Antibody variants against a Carnobacterium SprT-like protein

The target is a SprT-like family protein from Carnobacterium, possibly a single domain of it. Its site is mostly helical, with a few loop residues, and the binder is an antibody Fv.

Target sequence: MSYKSRKRKSEYRKKTQLFYNLVRQSREWAISQYGVKIDISIFLNSKKTDSLLKNNQSGYILSSSEDVPKKIVISKEFLEKNKPIDIQAIIQHEFLHYIGWKLDKGFDDGDEWFENQLARNLLYSNYNIFLNYALLS

Starting design: VH: EVQLVQSGAEVKKPGASVKVSCKASGYIPLGSVFHWVRQAPGQGLEWIGGIGYEHGKTIYRRKFQGRVTMTADTSTSTVYMELSSLRSEDTAVYYCARENKKALFYWGQGTLVTVSS VL: DVQVTQSPSSLSASVGDRVTITCRSSQSLSDSDGDNYLSWYLHKPGKAPQLLIYEASKRASGVPDRFSGSGSGTDFTLTISSLQPEDFATYYCMQLSKFPYTFGQGTKVEIK

Predicted starting complex, target first:
């Protein structure tokens, strides 16, 4: 194993620990702001082994054929390439999908409720960006 | 119970800057959003902007864009608002507040900023 | 920007009176799921604002049950069923549907 390979593995382990710490804190945020316990599993998957992770996708929520959420997946590649603040934002984004489903809201990307929650939590969205929130800095 | 304790009153000259602090007691979930609101003498409440506590992203009302900077220090549980290029019409009581459940549940005691020529 | 306008701007009332304050928004504050992004605050000189009602109709913890909120869409109402001496203050509605968040101009409730 080369020096560059060992260095990348060490950095990945540090980011993985940070990731699970941010997940724990984001569960507390979900209860505090929405009264929702995030009680489904959260996984880190590589887009090389998870065919549901598309090239530009940072994560997803997987539902059964009856639209019941089963798990949340975050991309390992996104974790490796991004700062802690951006990782937290993606966790909150995916948690809002589950929160919306639990509260019987429009919980998909582009849905009015979902986009409003992204805006009020100061989270970036590609949908309705100039219709739903002012300037993010 | 969450309490927000703000820094003391300030007297400033036009053109100066002021930095107001807001220290939170108790636990703050990292995804929390803090807001700043002011009330000039004889006027109503005016929203200035907001900041995400941990991620530090900000949103400002357009009239303050370029003059206001909001920051957070999670190690001291403190949020800050700095307003530059002060004018006499910036004389107001400045409040910090924390959003919860689509409302401003927790408020600081207010900080009087007086801008006198 | 979303404008919110309160009515009346001021009123005089006696202890025990029923007081009604309205808030009208230039845009709907309700989403397609029926959630209302409107809150009510009480403000006295020298004190911080105090949250009374959130989500148009939900009473904040510790707020007396004489305070109630109602409405949806663009029209919202705060009602004080029996005014008490401590209720003489200025009341504000606030929309939290879209940035910039905006307050109504306030309603001053004065002793008659």
């Amino acid at each position: 194993m080369s020096y560059k390979s060992r260095k990348r593995k060490s950095e990945y382990r540090k980011k993985t620990q940070l990731f699970y710490n941010l997940v724990r804190q984001s569960r507390e945020w979900a209860i505090s702001q929405y009264g929702v316990k995030i009680d489904i599993s959260i996984f880190l998957n590589s887009k090389k082994t998870d065919s549901l992770l598309k090239n530009n996708q940072s994560g997803y929520i997987l539902s059964s054929s009856e639209d019941v959420p089963k798990k949340i997946v975050i991309s390992k590649e996104f974790l490796e390439k991004n700062k802690p603040i951006d990782i937290q934002a993606i966790i909150q984004h995916e948690f809002l999908h589950y929160i919306g489903w639990k509260l019987d809201k429009g919980f998909d990307d582009g849905d009015e409720w979902f986009e409003n929650q992204l805006a009020r939590n100061l989270l970036y969205s590609n949908y309705n960006i100039f219709l739903n929130y002012a300037l993010l800095s | 119970e969450v309490q927000l304790v703000q820094s003391g009153a300030e007297v400033k000259k036009p053109g100066a800057s002021v930095k107001v602090s807001c220290k939170a007691s108790g636990y703050i979930p990292l995804g929390s959003v803090f807001h700043w609101v002011r009330q000039a003498p004889g006027q109503g409440l005016e929203w200035i902007g907001g900041i995400g506590y941990e991620h530090g992203k900000t949103i400002y009302r357009r009239k303050f864009q370029g003059r206001v900077t909001m920051t957070a220090d999670t190690s001291t549980s403190t949020v800050y608002m700095e307003l530059s290029s002060l004018r006499s019409e910036d004389t107001a009581v400045y409040y910090c507040a924390r959003e919860n459940k689509k409302a401003l549940f927790y408020w600081g005691q207010g900080t009087l900023v007086t801008v006198s020529s | 920007d979303v404008q919110v306008t309160q009515s009346p701007s001021s009123l005089s009332a006696s202890v025990g009176d029923r007081v009604t304050i309205t808030c009208r928004s230039s845009q709907s504050l309700s989403d397609s799921d029926g959630d209302n992004y409107l809150s009510w605050y009480l403000h006295k000189p020298g004190k911080a604002p105090q949250l009374l009602i959130y989500e148009a109709s939900k009473r904040a913890s510790g707020v007396p049950d004489r305070f109630s909120g109602s409405g949806s869409g663009t029209d919202f109402t705060l009602t004080i069923s029996s005014l008490q001496p401590e209720d003489f203050a200025t009341y504000y509605c606030m929309q939290l549907s879209k940035f910039p968040y905006t307050f109504g101009q306030g309603t001053k409730v004065e002793i008659k």

At the start, the heavy chain meets the target around Q25 to Q33, I85 and Q88, and R120 to L122. The light chain reaches target K105 and E112 and shares R120 and L122. Numbering is sequential along each chain, without an antibody numbering scheme.

All structures and effects here come from computation, and none from experiment. Each variant is built from and compared with the reference, the best design so far.

1. Q: What do heavy-chain H55N and K102L do? H55 lies against target I85 and L122 and hydrogen-bonds to the N121 backbone, while K102 only grazes target W113, Q117 and R120. A: The modelled interface improves, and this variant becomes the reference. N55 stays on target I85 and hydrogen-bonds to the L122 backbone, while L102 settles against target R120. Removing a positive charge beside that arginine may help, but neither change is tested alone.

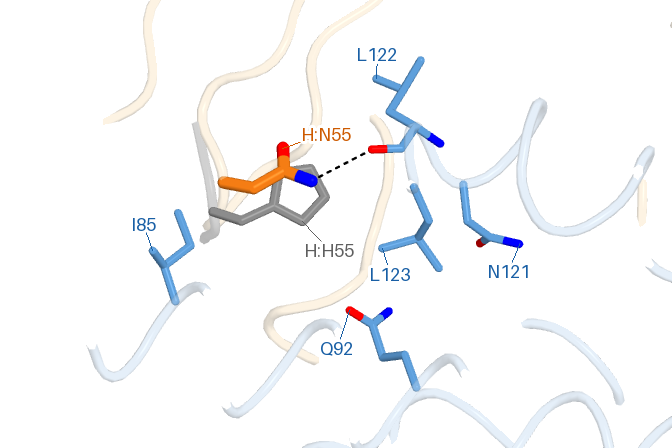
Heavy-chain H55N, with the old side chain in gray, the new one in orange, and target residues including I85, N121 and L122 in blue. Here and below, any dashes link polar atoms that lie close in one sampled model; some don't hold up in repeat predictions, and the text doesn't count them.

2. Q: What follows from light-chain Y101W, where the tyrosine hydrogen-bonds to target R120? A: The variant is far inferior by the score and is dropped. It has no reliable placement on the target, so its contacts are unknown. Tryptophan lacks the hydroxyl, and its larger ring may not fit here.

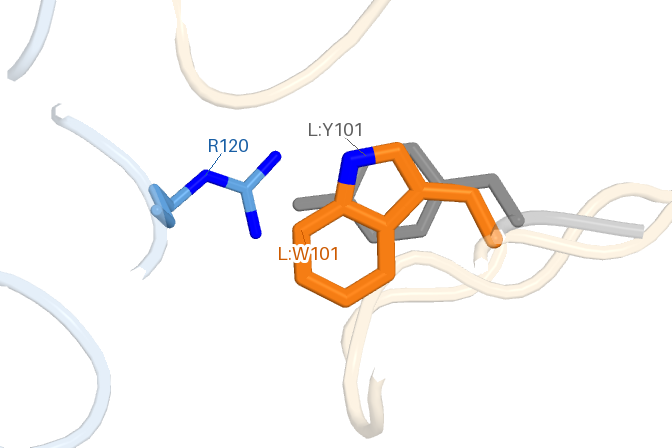
Light-chain Y101W with target R120.

3. Q: How do heavy-chain V33Y and light-chain D35E fare? V33 rests on target N121 and L122, and D35 forms a salt bridge with target K105. A: The pair underperforms badly in silico, leaving the reference unchanged. No dependable complex emerges. A tyrosine may crowd the space that valine fills, although the longer acid could also contribute.

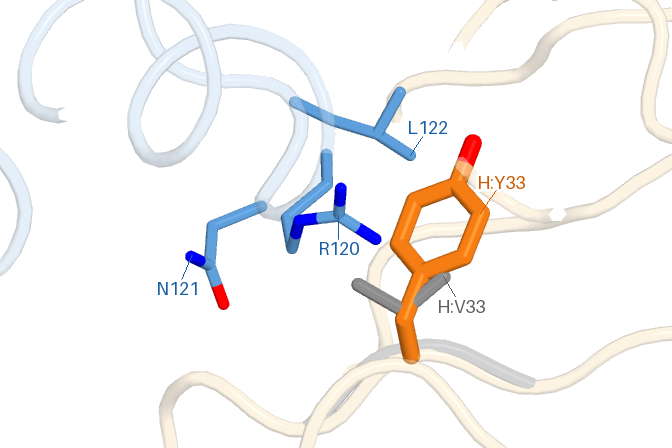
Heavy-chain V33Y, overlaid on the reference pose, with target R120, N121 and L122.

4. Q: What happens with heavy-chain K57Y and light-chain S32L? K57 lies along target L122 and Y124, and light-chain S32 hydrogen-bonds to target E112 through backbone and side chain. A: The variant is predicted to bind much more weakly and is set aside. Its position on the target is uncertain. Both changes add hydrophobic bulk, but no contacts show which one matters.

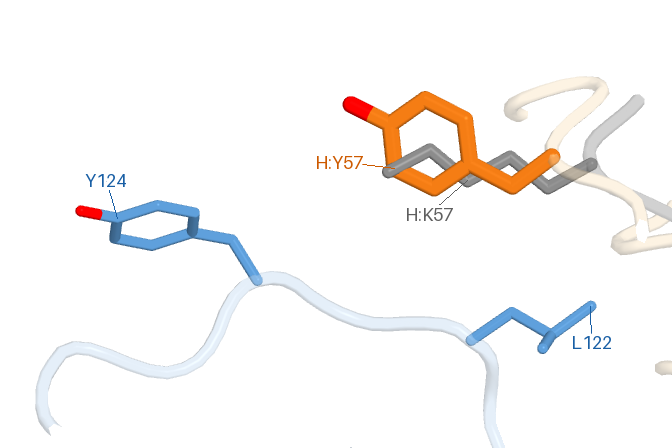
Heavy-chain K57Y with target L122 and Y124.

5. Q: What is the effect of light-chain D31Y and D35I? D31 touches target E112, and D35 pairs with the charge of target K105. A: The score is about level, so the reference stays. Y31 spreads over target E112, N116 and F130 and hydrogen-bonds to N116, while I35 touches target K105 without a salt bridge. Either that bridge is worth little or the added contacts offset its loss.

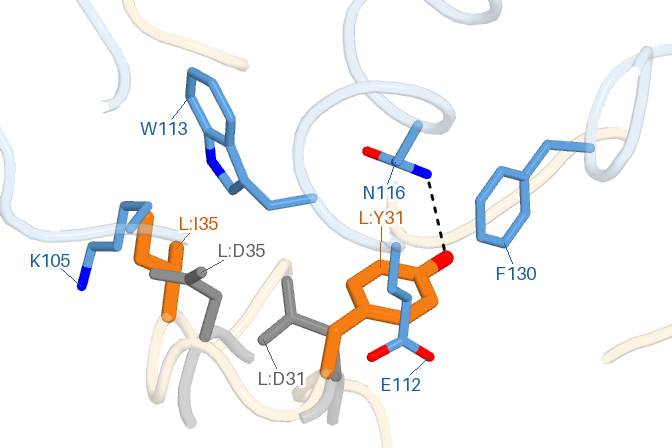
Light-chain D31Y and D35I with target K105, E112, N116 and F130.

6. Q: How do heavy-chain E99Q and light-chain F99T compare with the reference? E99 forms a salt bridge with target R120 and a hydrogen bond with Q33, while F99 covers target R120, L122 and L135. A: The modelled interface deteriorates sharply, and neither change is kept. The complex cannot be placed with confidence. Taking both a countercharge and an aromatic neighbour from target R120 is a plausible cause.

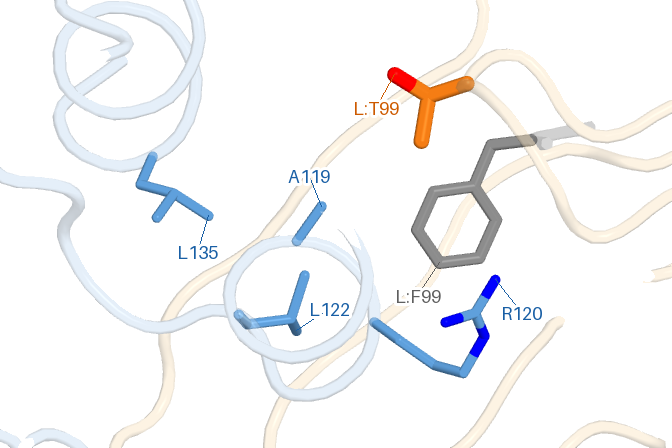
Light-chain F99T with target R120, L122 and L135.

7. Q: What about heavy-chain E99L with light-chain Y101L? Both old side chains make polar contacts with target R120, and E99 also bonds to target Q33. A: This variant underperforms in silico, and the reference holds. L99 touches target R120 but cannot pair with its charge, and light-chain L101 has no lasting contact. Heavy-chain hydrogen bonds to target S32 also disappear. Nonpolar contact seems a poor substitute for this polar network.

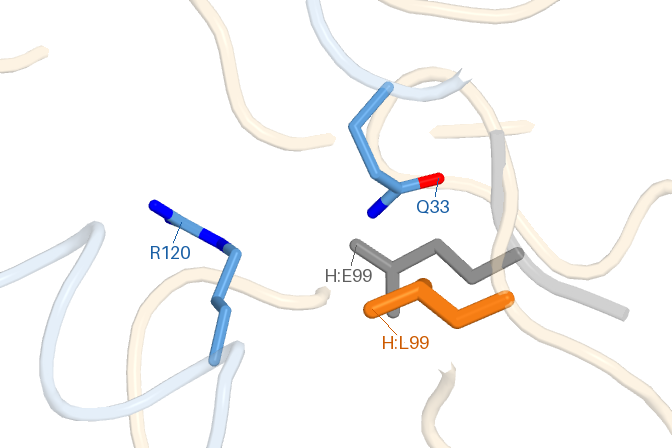
Heavy-chain E99L with target Q33 and R120.

8. Q: What comes of light-chain D31S and K98E? D31 sits against target E112, while K98 has no consistent partner on the target. A: The result is inferior by the score and is not carried forward. S31 only brushes target E112, E98 also lacks a steady partner, and light-chain Y37 loses its hydrogen bond to target Q117. These losses may matter, but the contacts leave the charge reversal's role unexplained.

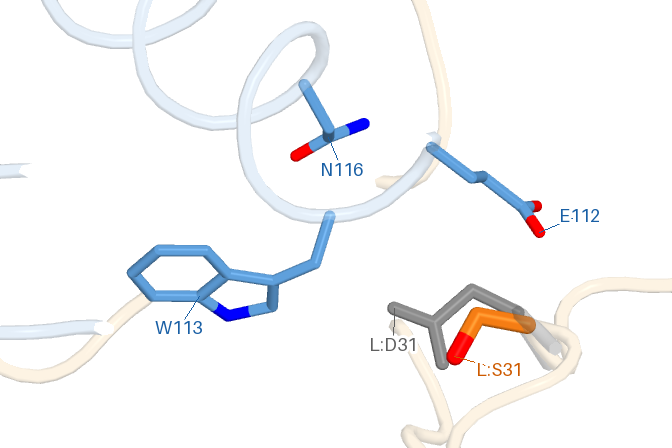
Light-chain D31S with target E112, W113 and N116.

9. Q: What do heavy-chain Y27Q and V33D do? Y27 lies against target E28 and hydrogen-bonds to it, and V33 contacts target N121 and L122. A: Much weaker binding is predicted, so the reference remains. There is no trustworthy pose to inspect. Burying a charge beside target L122 could be costly, as could losing the tyrosine ring.

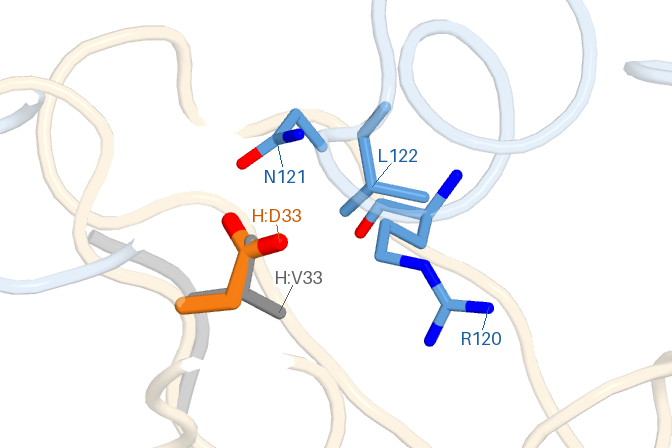
Heavy-chain V33D, overlaid on the reference pose, with target R120, N121 and L122.

10. Q: How do heavy-chain N100S and light-chain S32K fare? N100 hydrogen-bonds to the backbone and side chain of target S32, and the light-chain serine bonds to target E112. A: The variant outperforms the reference in silico and replaces it. S100 preserves the bonding to target S32, and heavy-chain K101 gains a backbone bond to the same residue. K32 scarcely reaches target E112, so no new salt bridge explains the gain. The smaller serine may let the heavy-chain loop sit closer, though its effect is not isolated.

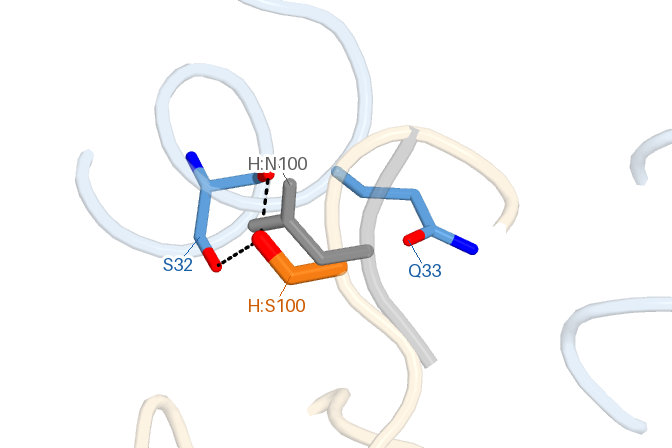
Heavy-chain N100S with target S32 and Q33.

11. Q: What follows from heavy-chain K101L and light-chain Y37N? K101 bonds backbone to backbone with target S32 and Q33, and Y37 leans on target R120. A: The variant is predicted to bind more tightly, and both changes are carried forward. L101 keeps the backbone bonding, N37 hardly meets target R120, and light-chain Y101 loses its bond to that arginine. The contacts do not explain the gain, although less positive charge near target R120 might contribute.

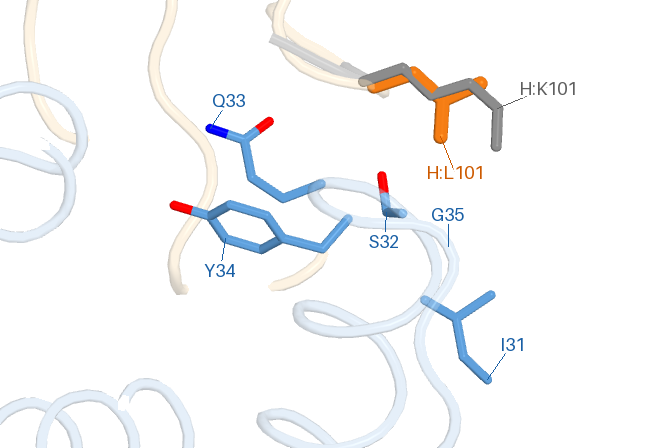
Heavy-chain K101L with target S32, Q33 and Y34.

12. Q: What happens with heavy-chain N55G and L102F? N55 touches target I85 and bonds to the L122 backbone. L102 fits against target Q33, Y34 and R120 and bonds to the Q33 backbone. A: The modelled interface deteriorates greatly, and the reference stands. G55 loses the hydrogen bond and nearly all contact. F102 keeps the same neighbours, but heavy-chain E99 loses its salt bridge to target R120. The ring may displace that arginine, and glycine may loosen its own loop.

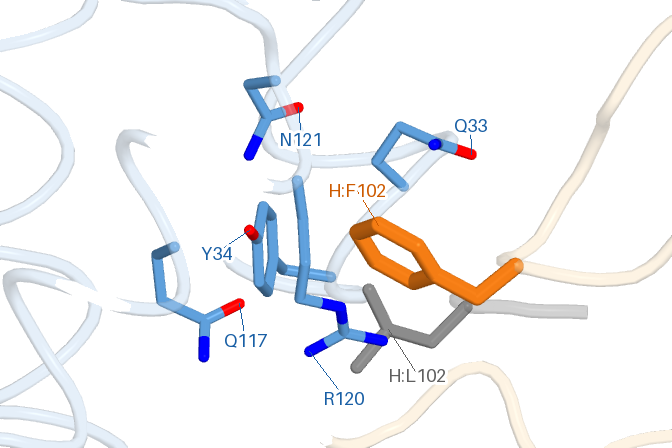
Heavy-chain L102F with target Q33, Y34 and R120.

13. Q: What is the effect of heavy-chain V33P and light-chain N37D? V33 rests on target N121, and N37 is at the edge of contact with target R120. A: By the score the variant is inferior, so it is dropped. D37 forms a salt bridge with target R120, and P33 touches target N121 and L122. However, heavy-chain contacts with target W29 and S32 are lost, as is the light-chain L96 backbone bond to target R120. Proline may reshape its loop, or the acid may reposition the arginine.

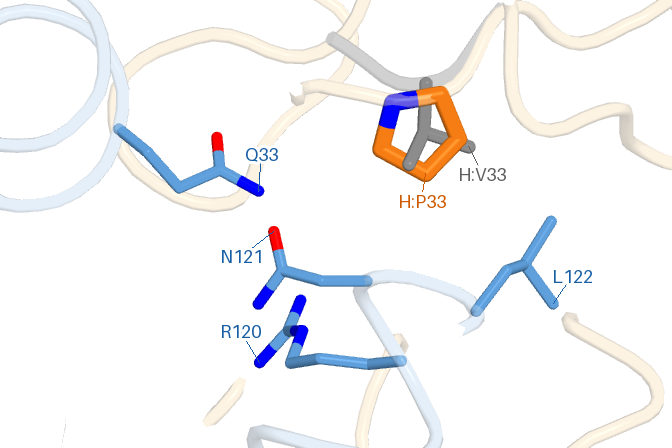
Heavy-chain V33P with target R120, N121 and L122.

14. Q: What does heavy-chain E54F do, where the glutamate lies against target I85 and Q88? A: The variant is superior by the score and becomes the reference. F54 keeps those neighbours and adds target P84, while heavy-chain N55 gives up its contact with target I85. As the only change, E54F accounts for the gain. An aromatic ring probably suits this proline and isoleucine surface better than a carboxylate, which is costly to remove from water.

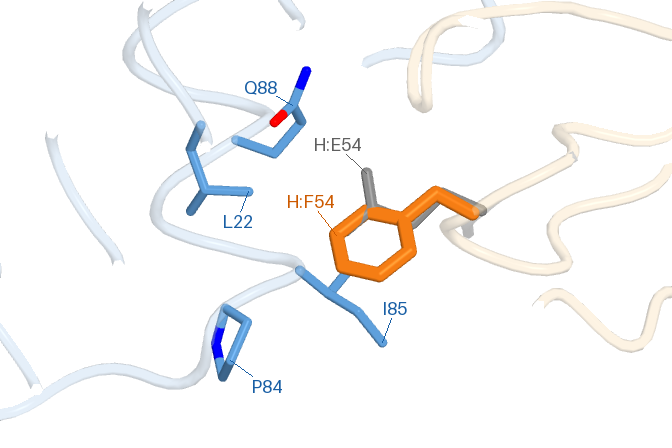
Heavy-chain E54F with target P84, I85 and Q88.

15. Q: What comes of heavy-chain E99Q with light-chain F99D? E99 bonds to target Q33 and pairs with R120, while F99 presses on target R120 and L122. A: The variant underperforms by a wide margin in silico and is not kept. Q99 hydrogen-bonds to target Q33 and the R120 backbone but forms no salt bridge, and D99 makes no sustained contact. Heavy-chain L102 also loses its hold on target Q33. As in variant 6, target R120 seems to need the charge, the ring or both.

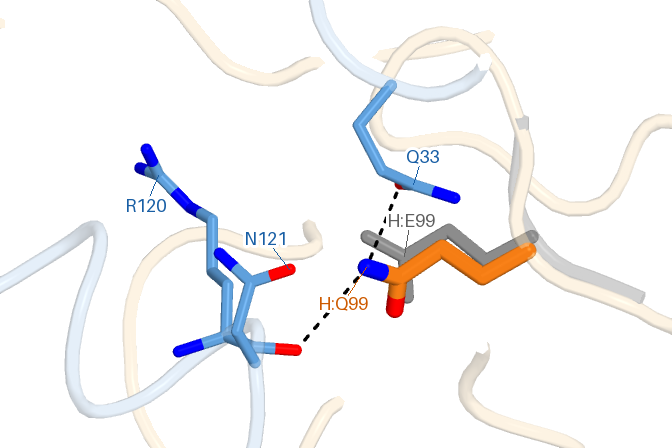
Heavy-chain E99Q with target Q33, R120 and N121.

16. Q: How do heavy-chain S100T and L101Q fare? S100 hydrogen-bonds to target S32, and L101 bonds backbone to backbone with target S32 and Q33. A: Predicted binding is essentially unchanged, and the reference is retained. T100 only skims target S32 and Q33, Q101 keeps the backbone bonding, and light-chain Y101 regains its bond to target R120. Gains may balance losses, and heavy-chain position 101 appears to contact the target mainly through its backbone.

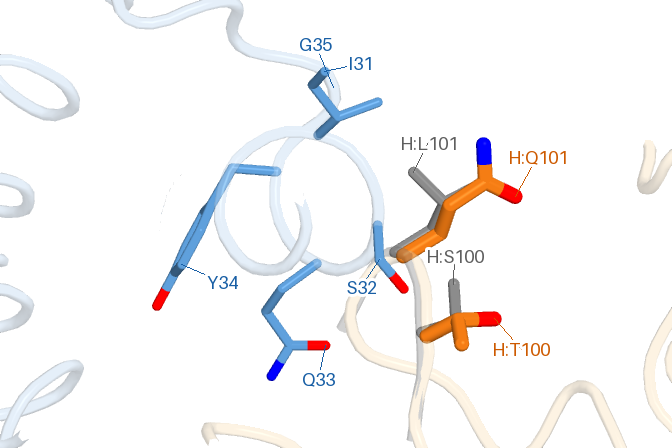
Heavy-chain S100T and L101Q with target S32, Q33 and Y34.

The best design overall is variant 14, which is far superior to the start by the score and has a confidently predicted interface. It carries heavy-chain E54F, H55N, N100S, K101L and K102L, with light-chain S32K and Y37N.

Final design: VH: EVQLVQSGAEVKKPGASVKVSCKASGYIPLGSVFHWVRQAPGQGLEWIGGIGYFNGKTIYRRKFQGRVTMTADTSTSTVYMELSSLRSEDTAVYYCARESLLALFYWGQGTLVTVSS VL: DVQVTQSPSSLSASVGDRVTITCRSSQSLSDKDGDNNLSWYLHKPGKAPQLLIYEASKRASGVPDRFSGSGSGTDFTLTISSLQPEDFATYYCMQLSKFPYTFGQGTKVEIK

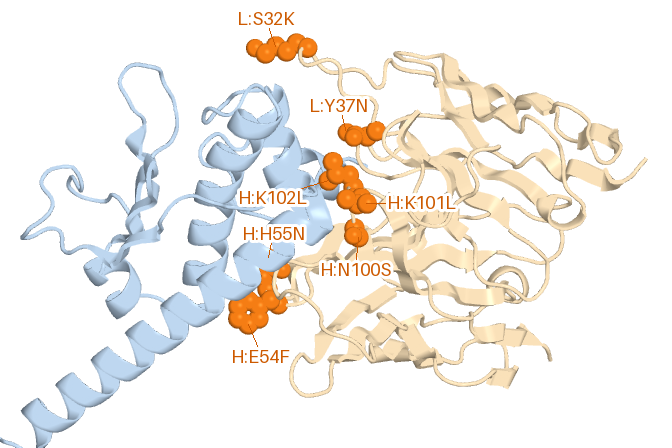
The whole final complex, with the target in pale blue, the binder in pale orange and side chains that differ from the start as orange spheres.

The predictions favor a binder that surrounds target R120 with an acid at heavy-chain 99, a leucine at heavy-chain 102 and an aromatic ring at light-chain 99. Heavy-chain 98 to 102 also hold target S32 and Q33 through hydrogen bonds, with a small polar residue at 100 and an uncharged one at 101. A phenylalanine at heavy-chain 54 suits target P84 and I85, and an asparagine at heavy-chain 55 reaches the target L122 backbone. The light-chain edge near target K105 and E112 accepts more variety.

The predictions disfavor tryptophan at light-chain 101. They also disfavor variants that replace the valine at heavy-chain 33 with tyrosine, aspartate or proline, combine glycine at heavy-chain 55 with a ring at 102, or strip target R120 of its charged and aromatic partners. Only heavy-chain E54F and light-chain Y101W are tested alone, so the other preferences are inferences from paired changes.